The target is the CYTH domain-containing protein from Lactococcus fujiensis, and the binder is a nanobody; residues are numbered sequentially along each chain.

Target sequence: MHTRQEEEIMKDWNEITVMLKMTKSEAIAQLLKMGYQHEITYLIQDYYYLPSTADLSKDTLDLLNDMVLIRKFNESVKLTIKRKKYDSDGSIISQTNTDLPVENFIKAEQFLKELGYTRVMEIYDEAYIVNKDGLGFAVENVNNGDWLMLEIEENEFYPQIKDLKAKLDESGLHYDDSDYFVKKAQLVYNQHMKNI
Starting design: EVQLVESGGGVVQPGGSLRLSCVASRITDDLLFMAWYRQTPGNQRDWLATILGGTYINYADSVKGRFTVSRDNAKNTVYLQMNSLRPEDTALYYCRDGFGRYWGQGTLVTVSS

Folding the sequences together gives this model.
Amino acid sequence: MHTRQEEEIMKDWNEITVMLKMTKSEAIAQLLKMGYQHEITYLIQDYYYLPSTADLSKDTLDLLNDMVLIRKFNESVKLTIKRKKYDSDGSIISQTNTDLPVENFIKAEQFLKELGYTRVMEIYDEAYIVNKDGLGFAVENVNNGDWLMLEIEENEFYPQIKDLKAKLDESGLHYDDSDYFVKKAQLVYNQHMKNI
Amino acid sequence: EVQLVESGGGVVQPGGSLRLSCVASRITDDLLFMAWYRQTPGNQRDWLATILGGTYINYADSVKGRFTVSRDNAKNTVYLQMNSLRPEDTALYYCRDGFGRYWGQGTLVTVSS
Repeated sequence: MHTRQEEEIMKDWNEITVMLKMTKSEAIAQLLKMGYQHEITYLIQDYYYLPSTADLSKDTLDLLNDMVLIRKFNESVKLTIKRKKYDSDGSIISQTNTDLPVENFIKAEQFLKELGYTRVMEIYDEAYIVNKDGLGFAVENVNNGDWLMLEIEENEFYPQIKDLKAKLDESGLHYDDSDYFVKKAQLVYNQHMKNI
Repeated sequence: EVQLVESGGGVVQPGGSLRLSCVASRITDDLLFMAWYRQTPGNQRDWLATILGGTYINYADSVKGRFTVSRDNAKNTVYLQMNSLRPEDTALYYCRDGFGRYWGQGTLVTVSS
């Protein structure tokens, strides 16, 4: 029997993300059975760009911090720069976004192209949000079913990663327990690089 | 950090209307969804409505048709329009960000005959 020794450090917020080992409909049915209720469903389309000067030998997580995104959500389009820092176990320490709303996707992309940026991947994330007693689960269908993930963020009542893991186990969902900090953009990028 | 302040609660007669406001320190993130809850003493908070962006809206069955949620991003404000109020709507009303990292302190609605 192996017990992971948990080290707690100061972080902006705590979250876990796991790969589900079940279908989207099975996961939703299980959460509804456990008393969660559908709160909202949304779709985000992210387009990732790297500068021509990027050092492609860098680790993928570092390379992701060199990227600029164009995000389409609802009727809005924005340029986004994300800065993420990770702990040694893969958990997030901090994340900040610098966002610039733009009126036109085509012109925003042309602007990046003229700066020497090239689109390297796209991520479509359909998120089905359920809630029970203030705790939310996001069932994320990524790139039309290529990956099904579950994300849980801290809230007022469950502020620590150990609390989030306990609630995940309570849910009865089937998931891959080898990685609680699945990084959607890393997976998609690495898949694209394998196909080149 | 997000700070949330509810206002607009008060005393109304059955059948009356109230409009609640929730002013947030930041609603510039389109992914930050906002929700309304209510709580009576000794009970858990009940979800009422959620709004994300301008077009994603959902309601609990108990308030559908009587309550309307809306937002004004220029004012960083989310509204709950409550119509046809009943005594059982008497509660402390809260707004909540995203997954519930931040809650307001609540605004009291009393519906009494």

All structures and changes in binding described here are computed by a model; none has been measured.

The first variant, T50Y/G100A, is built on the starting design, which serves as the first running best. Binder Thr50 hydrogen-bonds to the target's Glu39 and rests against Glu39 and Ile40, while binder Gly100 only grazes Asn155 and Glu156. The T50Y/G100A variant binds the target much worse, probably, and the starting design remains the running best. The model places neither new residue reliably, so contacts cannot explain the result. Tyrosine is far bulkier than threonine, which may be part of the problem at position 50.

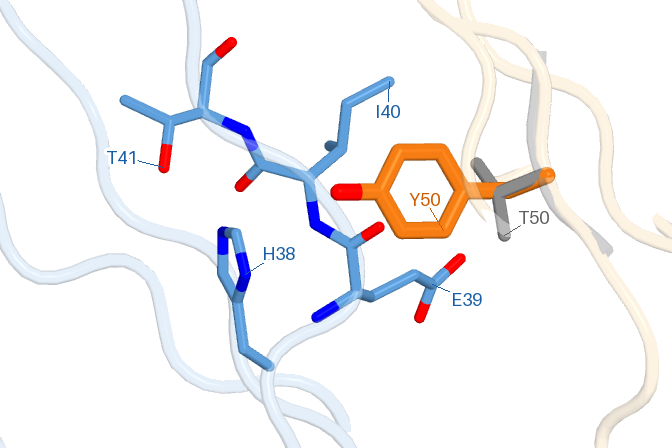
Close-up of T50Y, laid onto the earlier design's pose, with the old side chain in gray, the new one in orange and target residues His38, Glu39, Ile40 and Thr41 in blue. The close-ups each come from a single predicted structure, whose polar contacts are dashed; the text counts only contacts that most of the models share.

The next variant, T50H/N58S/F99M, again replaces Thr50 and its hydrogen bond to target Glu39. Binder Asn58 hydrogen-bonds to the backbone of target His38 and Glu39, and binder Phe99 packs against Ile129, Ala138 and Glu153. Relative to the running best, T50H/N58S/F99M is predicted to weaken the association with the target severely, so it is not carried forward. None of the three new side chains has a dependable modelled position. Methionine is nonpolar like phenylalanine, so polarity at position 99 does not account for the loss, and the contacts leave it unexplained.

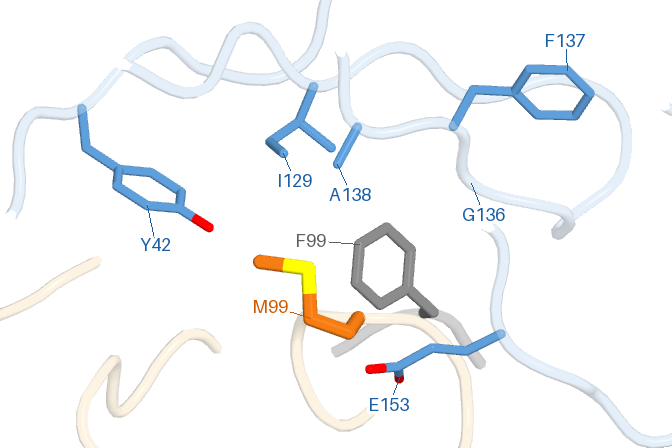
Close-up of F99M, showing target residues Tyr42, Ile129, Gly136, Phe137, Ala138 and Glu153.

The G54T/F99A variant returns to Phe99, which packs on target Ile129, Ala138 and Glu153, and also changes binder Gly54, which lies at the edge of the interface near target Asn74. Per the model, G54T/F99A probably impairs recognition of the target, and by a large margin; the running best is unchanged. The pose is again too uncertain to read new contacts from. A plausible reason is that alanine is too small to replace the nonpolar surface of phenylalanine.

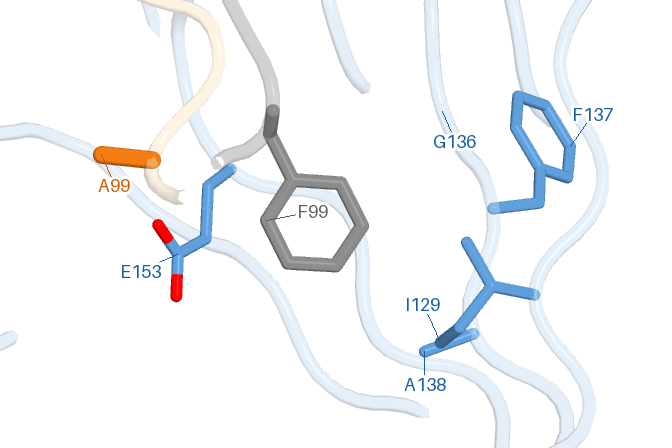
Close-up of F99A, laid onto the earlier design's pose, with target residues Ile129, Gly136, Phe137, Ala138 and Glu153.

The T28I/F99L variant places leucine at position 99, where phenylalanine packs on target Ile129, Ala138 and Glu153. Binder Thr28 has no steady contact with the target. Assuming the binder acquires T28I/F99L, the complex with the target will be more stable, according to the prediction, and this variant becomes the running best. Leu99 keeps all three packing partners, adds Gly136, and forms a backbone-to-backbone hydrogen bond with it. Elsewhere, binder Leu31 now packs on target Phe73, and the backbone of Gly100 hydrogen-bonds to Asn155. Ile28 still touches nothing, so the gain more likely comes from leucine's fit at position 99, though the two substitutions are not tested apart.

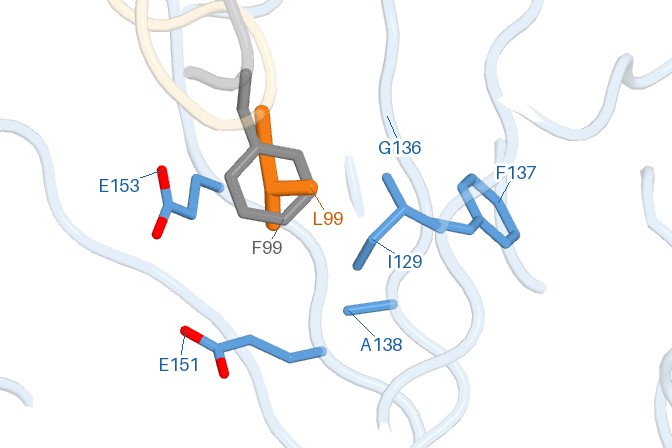
Close-up of F99L, with target residues Ile129, Gly136, Ala138, Glu151 and Glu153 among those drawn.

The T50G/Y56R variant alters two neighbors in the second loop. Thr50 still hydrogen-bonds to target Glu39, and binder Tyr56 lies across Ile40, Thr41, Tyr42, Phe73 and Asn74. For the T50G/Y56R variant, we'd expect binding to be far weaker than the running best's, and it is dropped. No reliable pose shows where the new residues go. Glycine has no side chain with which to keep the Glu39 hydrogen bond, which may contribute, but the effect of Arg56 cannot be separated from it.

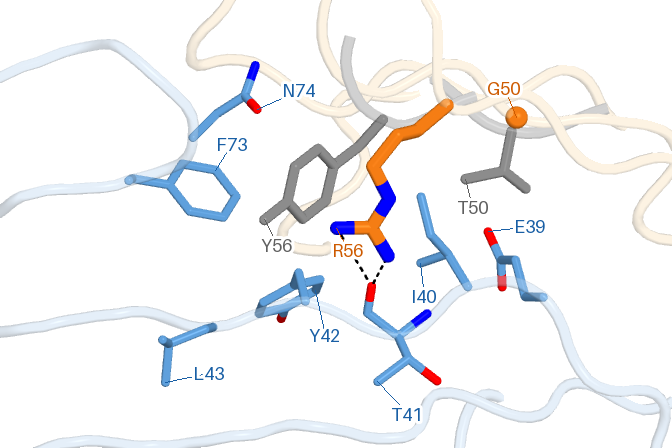
Close-up of Y56R and T50G, with target residues Glu39, Ile40, Thr41, Tyr42, Leu43, Phe73 and Asn74.

The Y56H/R101Y variant changes Tyr56, with its broad packing on target Ile40, Thr41, Tyr42, Phe73 and Asn74, together with binder Arg101, which packs on Trp13 and forms a salt bridge with Glu153. The Y56H/R101Y variant binds the target much worse, probably, and the running best stands. His56 retains contact with Ile40 and Phe73 and hydrogen-bonds to the backbone of Thr41. Tyr101 packs only on Glu154, and binder Arg45 loses its contact with Phe157. The likely reason is the lost charge pairing at position 101, since tyrosine cannot form a salt bridge with Glu153.

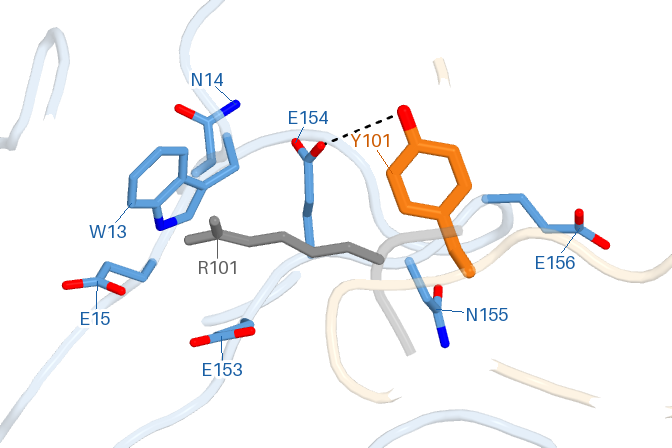
Close-up of R101Y, with target residues Trp13, Asn14, Glu15, Glu153, Glu154, Asn155 and Glu156.

The T55D/Y56N variant replaces binder Thr55, which hydrogen-bonds to target Asn74, and Tyr56, which packs on Ile40, Thr41, Tyr42, Phe73 and Asn74. Relative to the running best, T55D/Y56N is not predicted to alter the association with the target appreciably, and the earlier design is kept. Asp55 makes no steady contact. Asn56 packs on Ile40 alone but hydrogen-bonds to the backbone of Thr41. Binder Phe33 gains packing on Ile40, while the backbone hydrogen bond from Gly100 to Asn155 disappears. These gains and losses may roughly cancel.

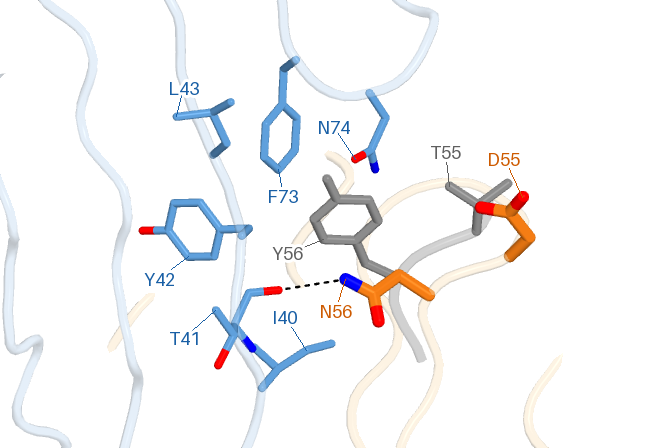
Close-up of Y56N and T55D, with target residues Ile40, Thr41, Tyr42, Leu43, Phe73 and Asn74.

The Y56L/I57T/N58S variant replaces three consecutive binder residues: Tyr56, with the packing just described; Ile57, which only brushes target Ile40; and Asn58, which packs on Glu39 and hydrogen-bonds to its backbone. Per the model, Y56L/I57T/N58S probably enhances recognition of the target, and it becomes the running best. Leu56 concentrates its packing on Ile40, Tyr42 and Phe73, Thr57 remains peripheral, and Ser58 keeps the hydrogen bond while packing on Ile40. Leu31 shifts from Phe73 to Tyr42, Phe33 loses Tyr42, and binder Tyr37 loses a hydrogen bond to Asn131. A compact nonpolar side chain at position 56 probably suits these nonpolar and aromatic neighbors, although the three substitutions arrive together.

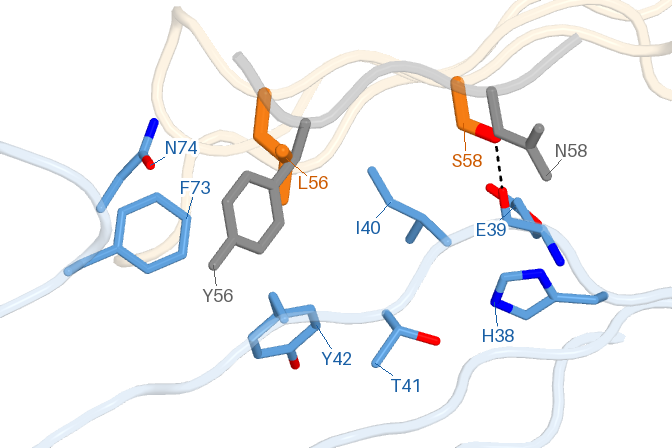
Close-up of Y56L and N58S, with target residues His38, Glu39, Ile40, Thr41, Tyr42, Phe73 and Asn74.

The F33Y/G53R variant changes binder Phe33, which packs on target Ile40 and Ile129, and Gly53, which sits at the margin near Phe73. Assuming the binder acquires F33Y/G53R, the complex with the target will be much less stable, by the model's estimate, so the running best is retained. Tyr33 packs on Tyr42 instead. Arg53 packs on Phe73 and hydrogen-bonds to Ser76, but its positive charge lies close to that of Lys78. Binder Asp30 exchanges a salt bridge with Arg71 for one with Lys78, and Leu31 loses Tyr42 and Ile44. Repulsion between Arg53 and Lys78 is one plausible cause.

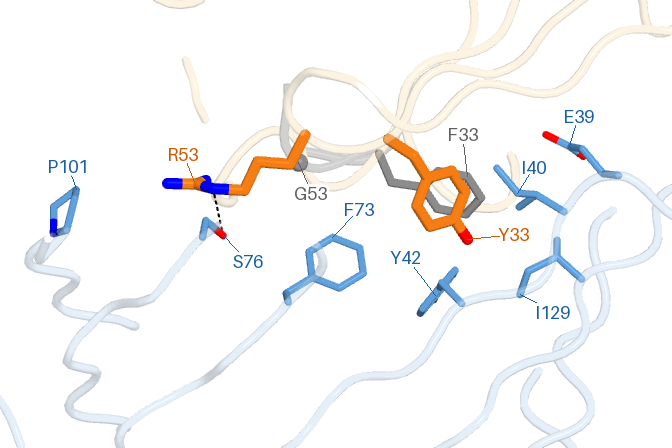
Close-up of F33Y and G53R, with target residues Glu39, Ile40, Tyr42, Phe73, Ser76, Pro101 and Ile129.

The D30Y/Y102E variant replaces binder Asp30, which forms a salt bridge with target Arg71 and a hydrogen bond to Asn97, and binder Tyr102, which packs on Trp13. For the D30Y/Y102E variant, we'd expect binding to be far weaker than the running best's, and it is not adopted. Neither new residue makes a steady contact, and Leu31 loses its packing on Tyr42. The loss is probably due to missing interactions: tyrosine cannot replace aspartate's charge, and glutamate cannot replace tyrosine's aromatic surface.

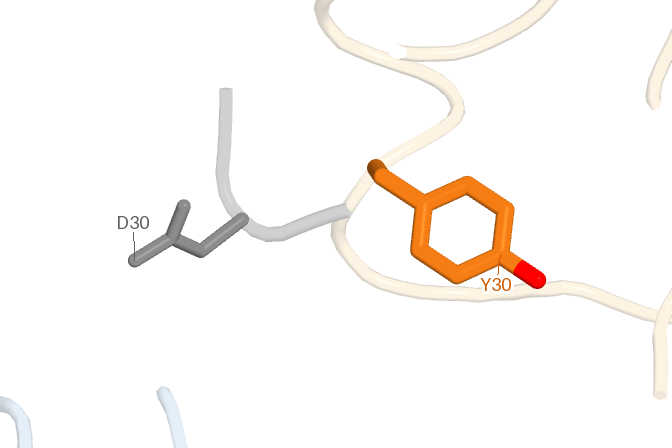
Close-up of D30Y, with the old binder laid onto the new pose; no target residue is close enough to be drawn.

The F33P/L52V variant replaces Phe33, still packed on target Ile40 and Ile129, and binder Leu52, which packs on Tyr42 and Phe73. The F33P/L52V variant binds the target better, probably, and becomes the running best. Pro33 packs on Tyr42, while Val52 keeps both of its partners and adds Ile40. Asp30 again trades Arg71 for Lys78, binder Asp29 also pairs with Lys78 though it lies near the like-charged Asp99, and Leu31 loses Tyr42. The smaller nonpolar residues may suit this surface, but neither is tested alone.

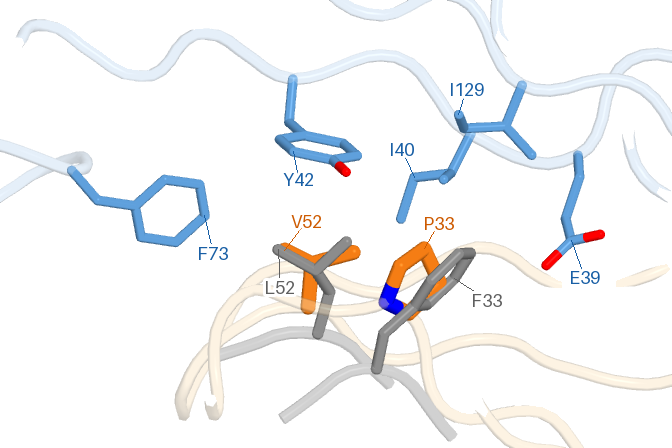
Close-up of L52V and F33P, with target residues Glu39, Ile40, Tyr42, Phe73 and Ile129.

The L31V/G54R variant trims binder Leu31, which packs on target Ile44, Arg71 and Phe73, and changes Gly54, which has no steady contact. Relative to the running best, L31V/G54R is not predicted to alter the association with the target noticeably, and it does not replace that design. Val31 touches the same three residues, and Arg54 touches none. Valine is nonpolar like leucine, which probably explains why the swap is tolerated.

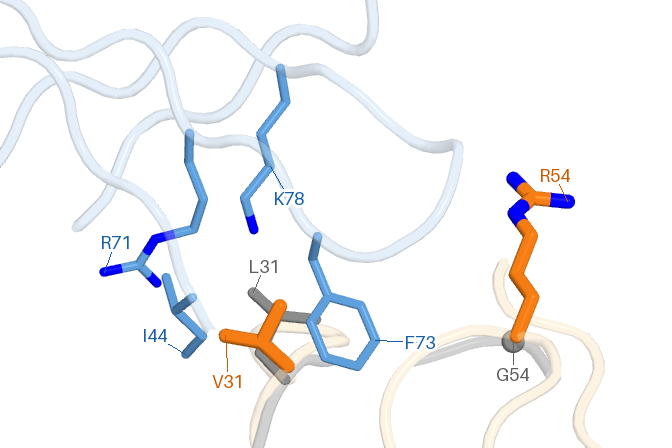
Close-up of L31V and G54R, with target residues Ile44, Arg71, Phe73 and Lys78.

The V52E/R96T variant changes Val52, which packs on target Ile40, Tyr42 and Phe73, and binder Arg96, which forms a salt bridge with Glu39. Per the model, V52E/R96T probably impairs recognition of the target drastically, and the running best is unchanged. Neither replacement has a trustworthy position. The chemistry offers a likely reason: one substitution puts a charge among nonpolar and aromatic residues, and the other removes the charge facing Glu39.

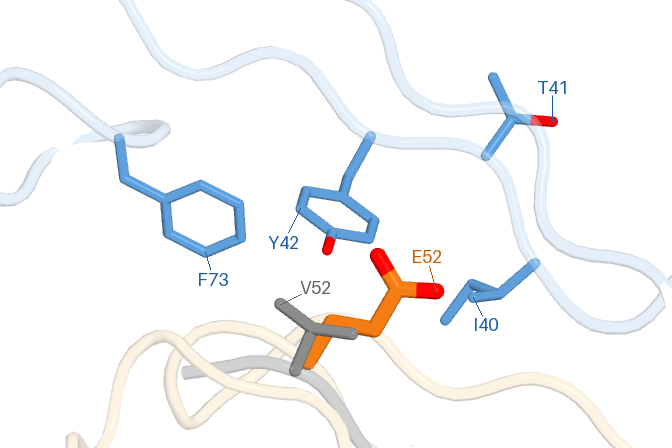
Close-up of V52E, laid onto the earlier design's pose, with target residues Ile40, Thr41, Tyr42 and Phe73.

The R26K/R96T/G98R variant replaces binder Arg26, salt-bridged to target Asp12; Arg96, salt-bridged to Glu39; and Gly98, which lies beside Glu153. Assuming the binder acquires R26K/R96T/G98R, the complex with the target will be less stable, the model predicts, and the previous design is kept. Arg98 forms salt bridges with Glu140, Glu151 and Glu153, yet Lys26 and Thr96 make no steady contact, and Leu99 loses a backbone hydrogen bond to Glu153. The new charge pairs apparently do not make up for the ones lost.

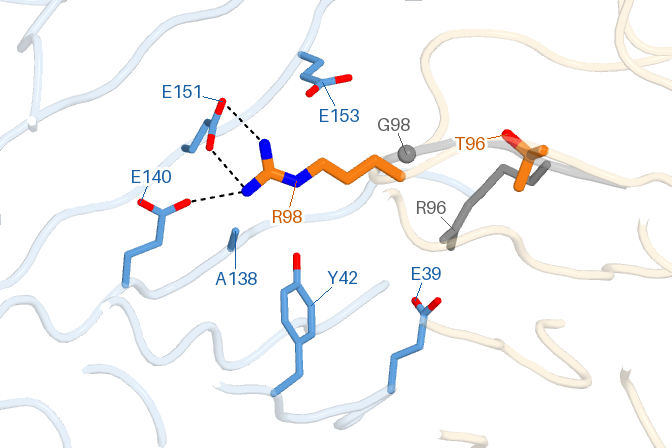
Close-up of G98R and R96T, with target residues Glu39, Tyr42, Ala138, Glu140, Glu151 and Glu153.

The D29I/L99I/R101L variant changes three contact residues. Asp29 forms salt bridges with target Arg71 and Lys78; Leu99 packs on Ile129, Gly136, Phe137, Ala138, Glu151 and Glu153, with backbone hydrogen bonds to Gly136 and Glu153; and Arg101 packs on Trp13 and pairs with Glu15 and Glu153. For the D29I/L99I/R101L variant, we'd expect binding to be far weaker than the running best's, and it is set aside. Ile29 makes no steady contact. Ile99 keeps most of its packing but loses the Glu153 hydrogen bond, Leu101 only packs, and Arg26 loses Asp12. The lost salt bridges at positions 29 and 101 are the likeliest cause.

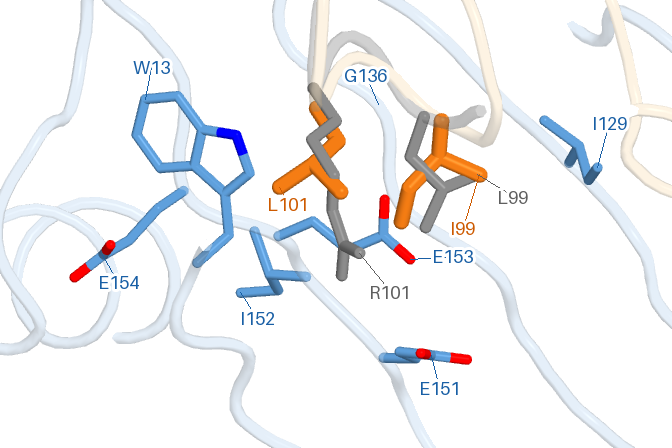
Close-up of L99I and R101L, with target residues Trp13, Ile129, Gly136, Glu151, Ile152, Glu153 and Glu154.

The L31V/L32R/G54E variant combines Leu31, which packs on target Ile44, Arg71 and Phe73, with binder Leu32 and Gly54, neither of which has a steady contact. The L31V/L32R/G54E variant binds the target about equally well, probably, and the running best is kept. Val31 preserves its packing, Arg32 gains a salt bridge with Glu153, and Glu54 touches nothing. Asp30 now lies close to the like-charged Asp99, which may offset the new salt bridge.

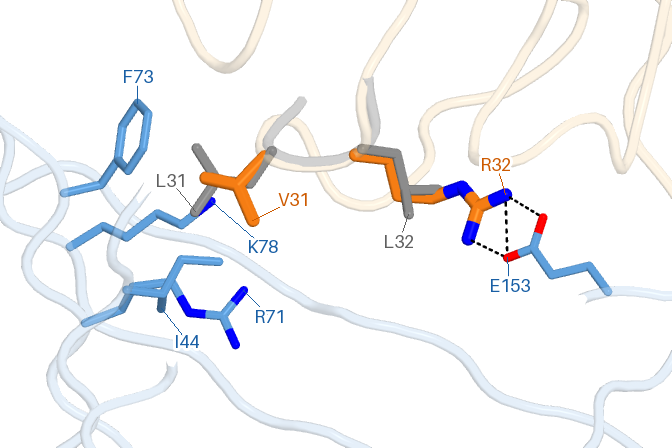
Close-up of L31V and L32R, with target residues Ile44, Arg71, Phe73, Lys78 and Glu153.

The L31I/T55D variant tries isoleucine in place of Leu31, with its contacts to target Ile44, Arg71 and Phe73, and aspartate in place of Thr55, which barely reaches Asn74. Relative to the running best, L31I/T55D is predicted to leave the association with the target essentially unaltered, and it is not carried forward. Ile31 keeps the old partners and adds Tyr42, while Asp55 stays marginal. Asp29 gains a hydrogen bond to Asn97, but Asp30 approaches Asp99. Similar nonpolar character at position 31 probably accounts for the small effect.

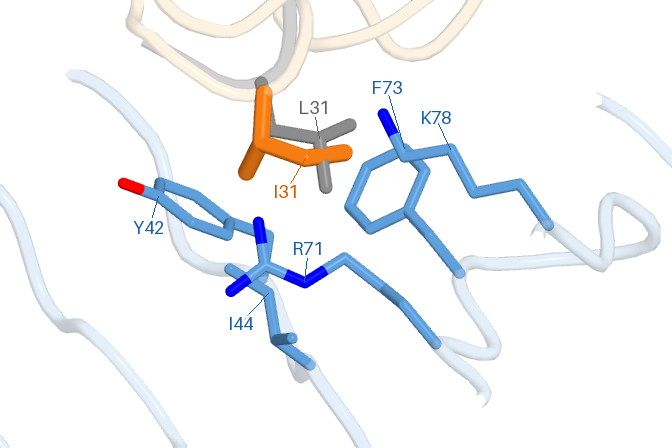
Close-up of L31I, with target residues Tyr42, Ile44, Arg71, Phe73 and Lys78.

The T50I/L99T variant changes Thr50, hydrogen-bonded to target Glu39 and packed on Glu39 and Ile40, and Leu99, with its broad packing from Ile129 to Glu153. Per the model, T50I/L99T probably impairs recognition of the target severely, and the running best remains in place. Ile50 keeps the packing but loses the hydrogen bond. Thr99 hydrogen-bonds to Asn131, Gly136 and Glu153 but packs only on Gly136. New hydrogen bonds from Tyr37 and Thr55 accompany lost contacts at Arg26, Pro33 and Trp103. The reduced nonpolar packing at position 99 is a likely contributor.

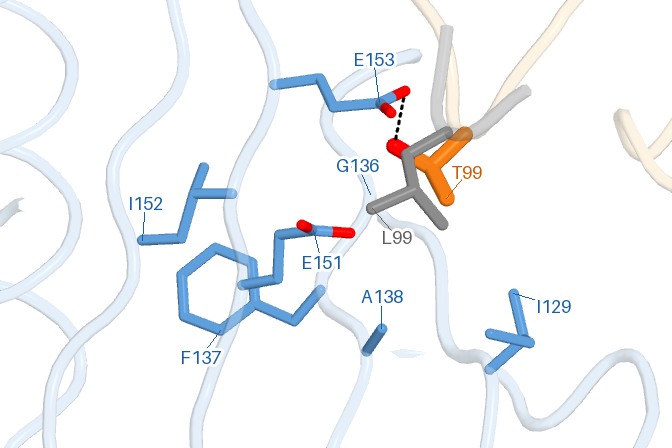
Close-up of L99T, with target residues Ile129, Gly136, Phe137, Ala138, Glu151, Ile152 and Glu153.

The overall best is therefore the F33P/L52V variant, which also carries T28I, F99L, Y56L, I57T and N58S from the earlier gains. It is predicted to bind far better than the starting design, and its modelled interface is confident.

Best design: EVQLVESGGGVVQPGGSLRLSCVASRIIDDLLPMAWYRQTPGNQRDWLATIVGGTLTSYADSVKGRFTVSRDNAKNTVYLQMNSLRPEDTALYYCRDGLGRYWGQGTLVTVSS

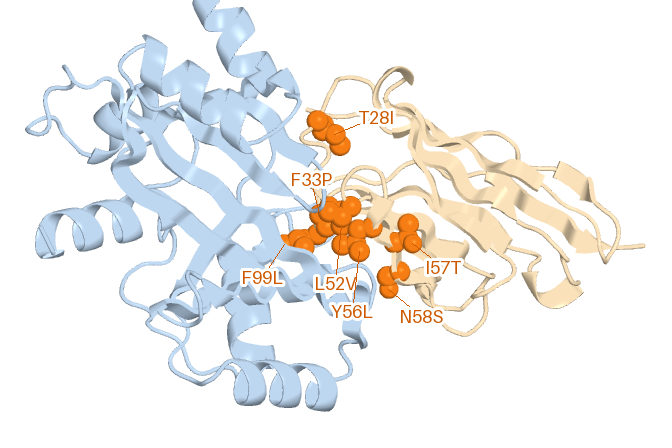
The whole final complex, with the target in pale blue, the binder in pale orange, and the side chains that differ from the start as orange spheres.

For this target, the predictions favor a nonpolar center flanked by well-matched charges. Position 99 wants leucine, which packs around target Ile129, Gly136 and Ala138. Phenylalanine serves less well, and the variants with alanine, methionine, isoleucine or threonine there all fall far behind, though always alongside other substitutions. Positions 52 and 56 face Ile40, Tyr42 and Phe73, where valine and leucine are favored. Glutamate at 52 and arginine or histidine at 56 appear only in much weaker variants, while asparagine at 56 is tolerated together with T55D. Position 33 accepts proline, and position 31 takes leucine, valine or isoleucine equally well.

Position 50 favors threonine, small enough to fit and able to hydrogen-bond to Glu39; every variant that replaces it is much weaker, although none isolates it. Serine at 58 keeps a hydrogen bond to the backbone of Glu39. It appears in both a weakened and an improved variant, so it is compatible with good predicted binding but not sufficient for it.

Around this center, charge should be complementary. Arginines at 26, 96 and 101 face target Asp12, Glu39, and Glu15 with Glu153, while aspartates at 29 and 30 face Arg71 and Lys78. Variants that remove these charges are all predicted to be weaker, again with other changes present. Tyr102 is best left to pack on Trp13. Positions 54 and 55 matter little in most of the variants that change them, so they offer little to gain. The main things to avoid are charge in the nonpolar center, a positive charge near Lys78, and giving up an established salt bridge for a new one elsewhere.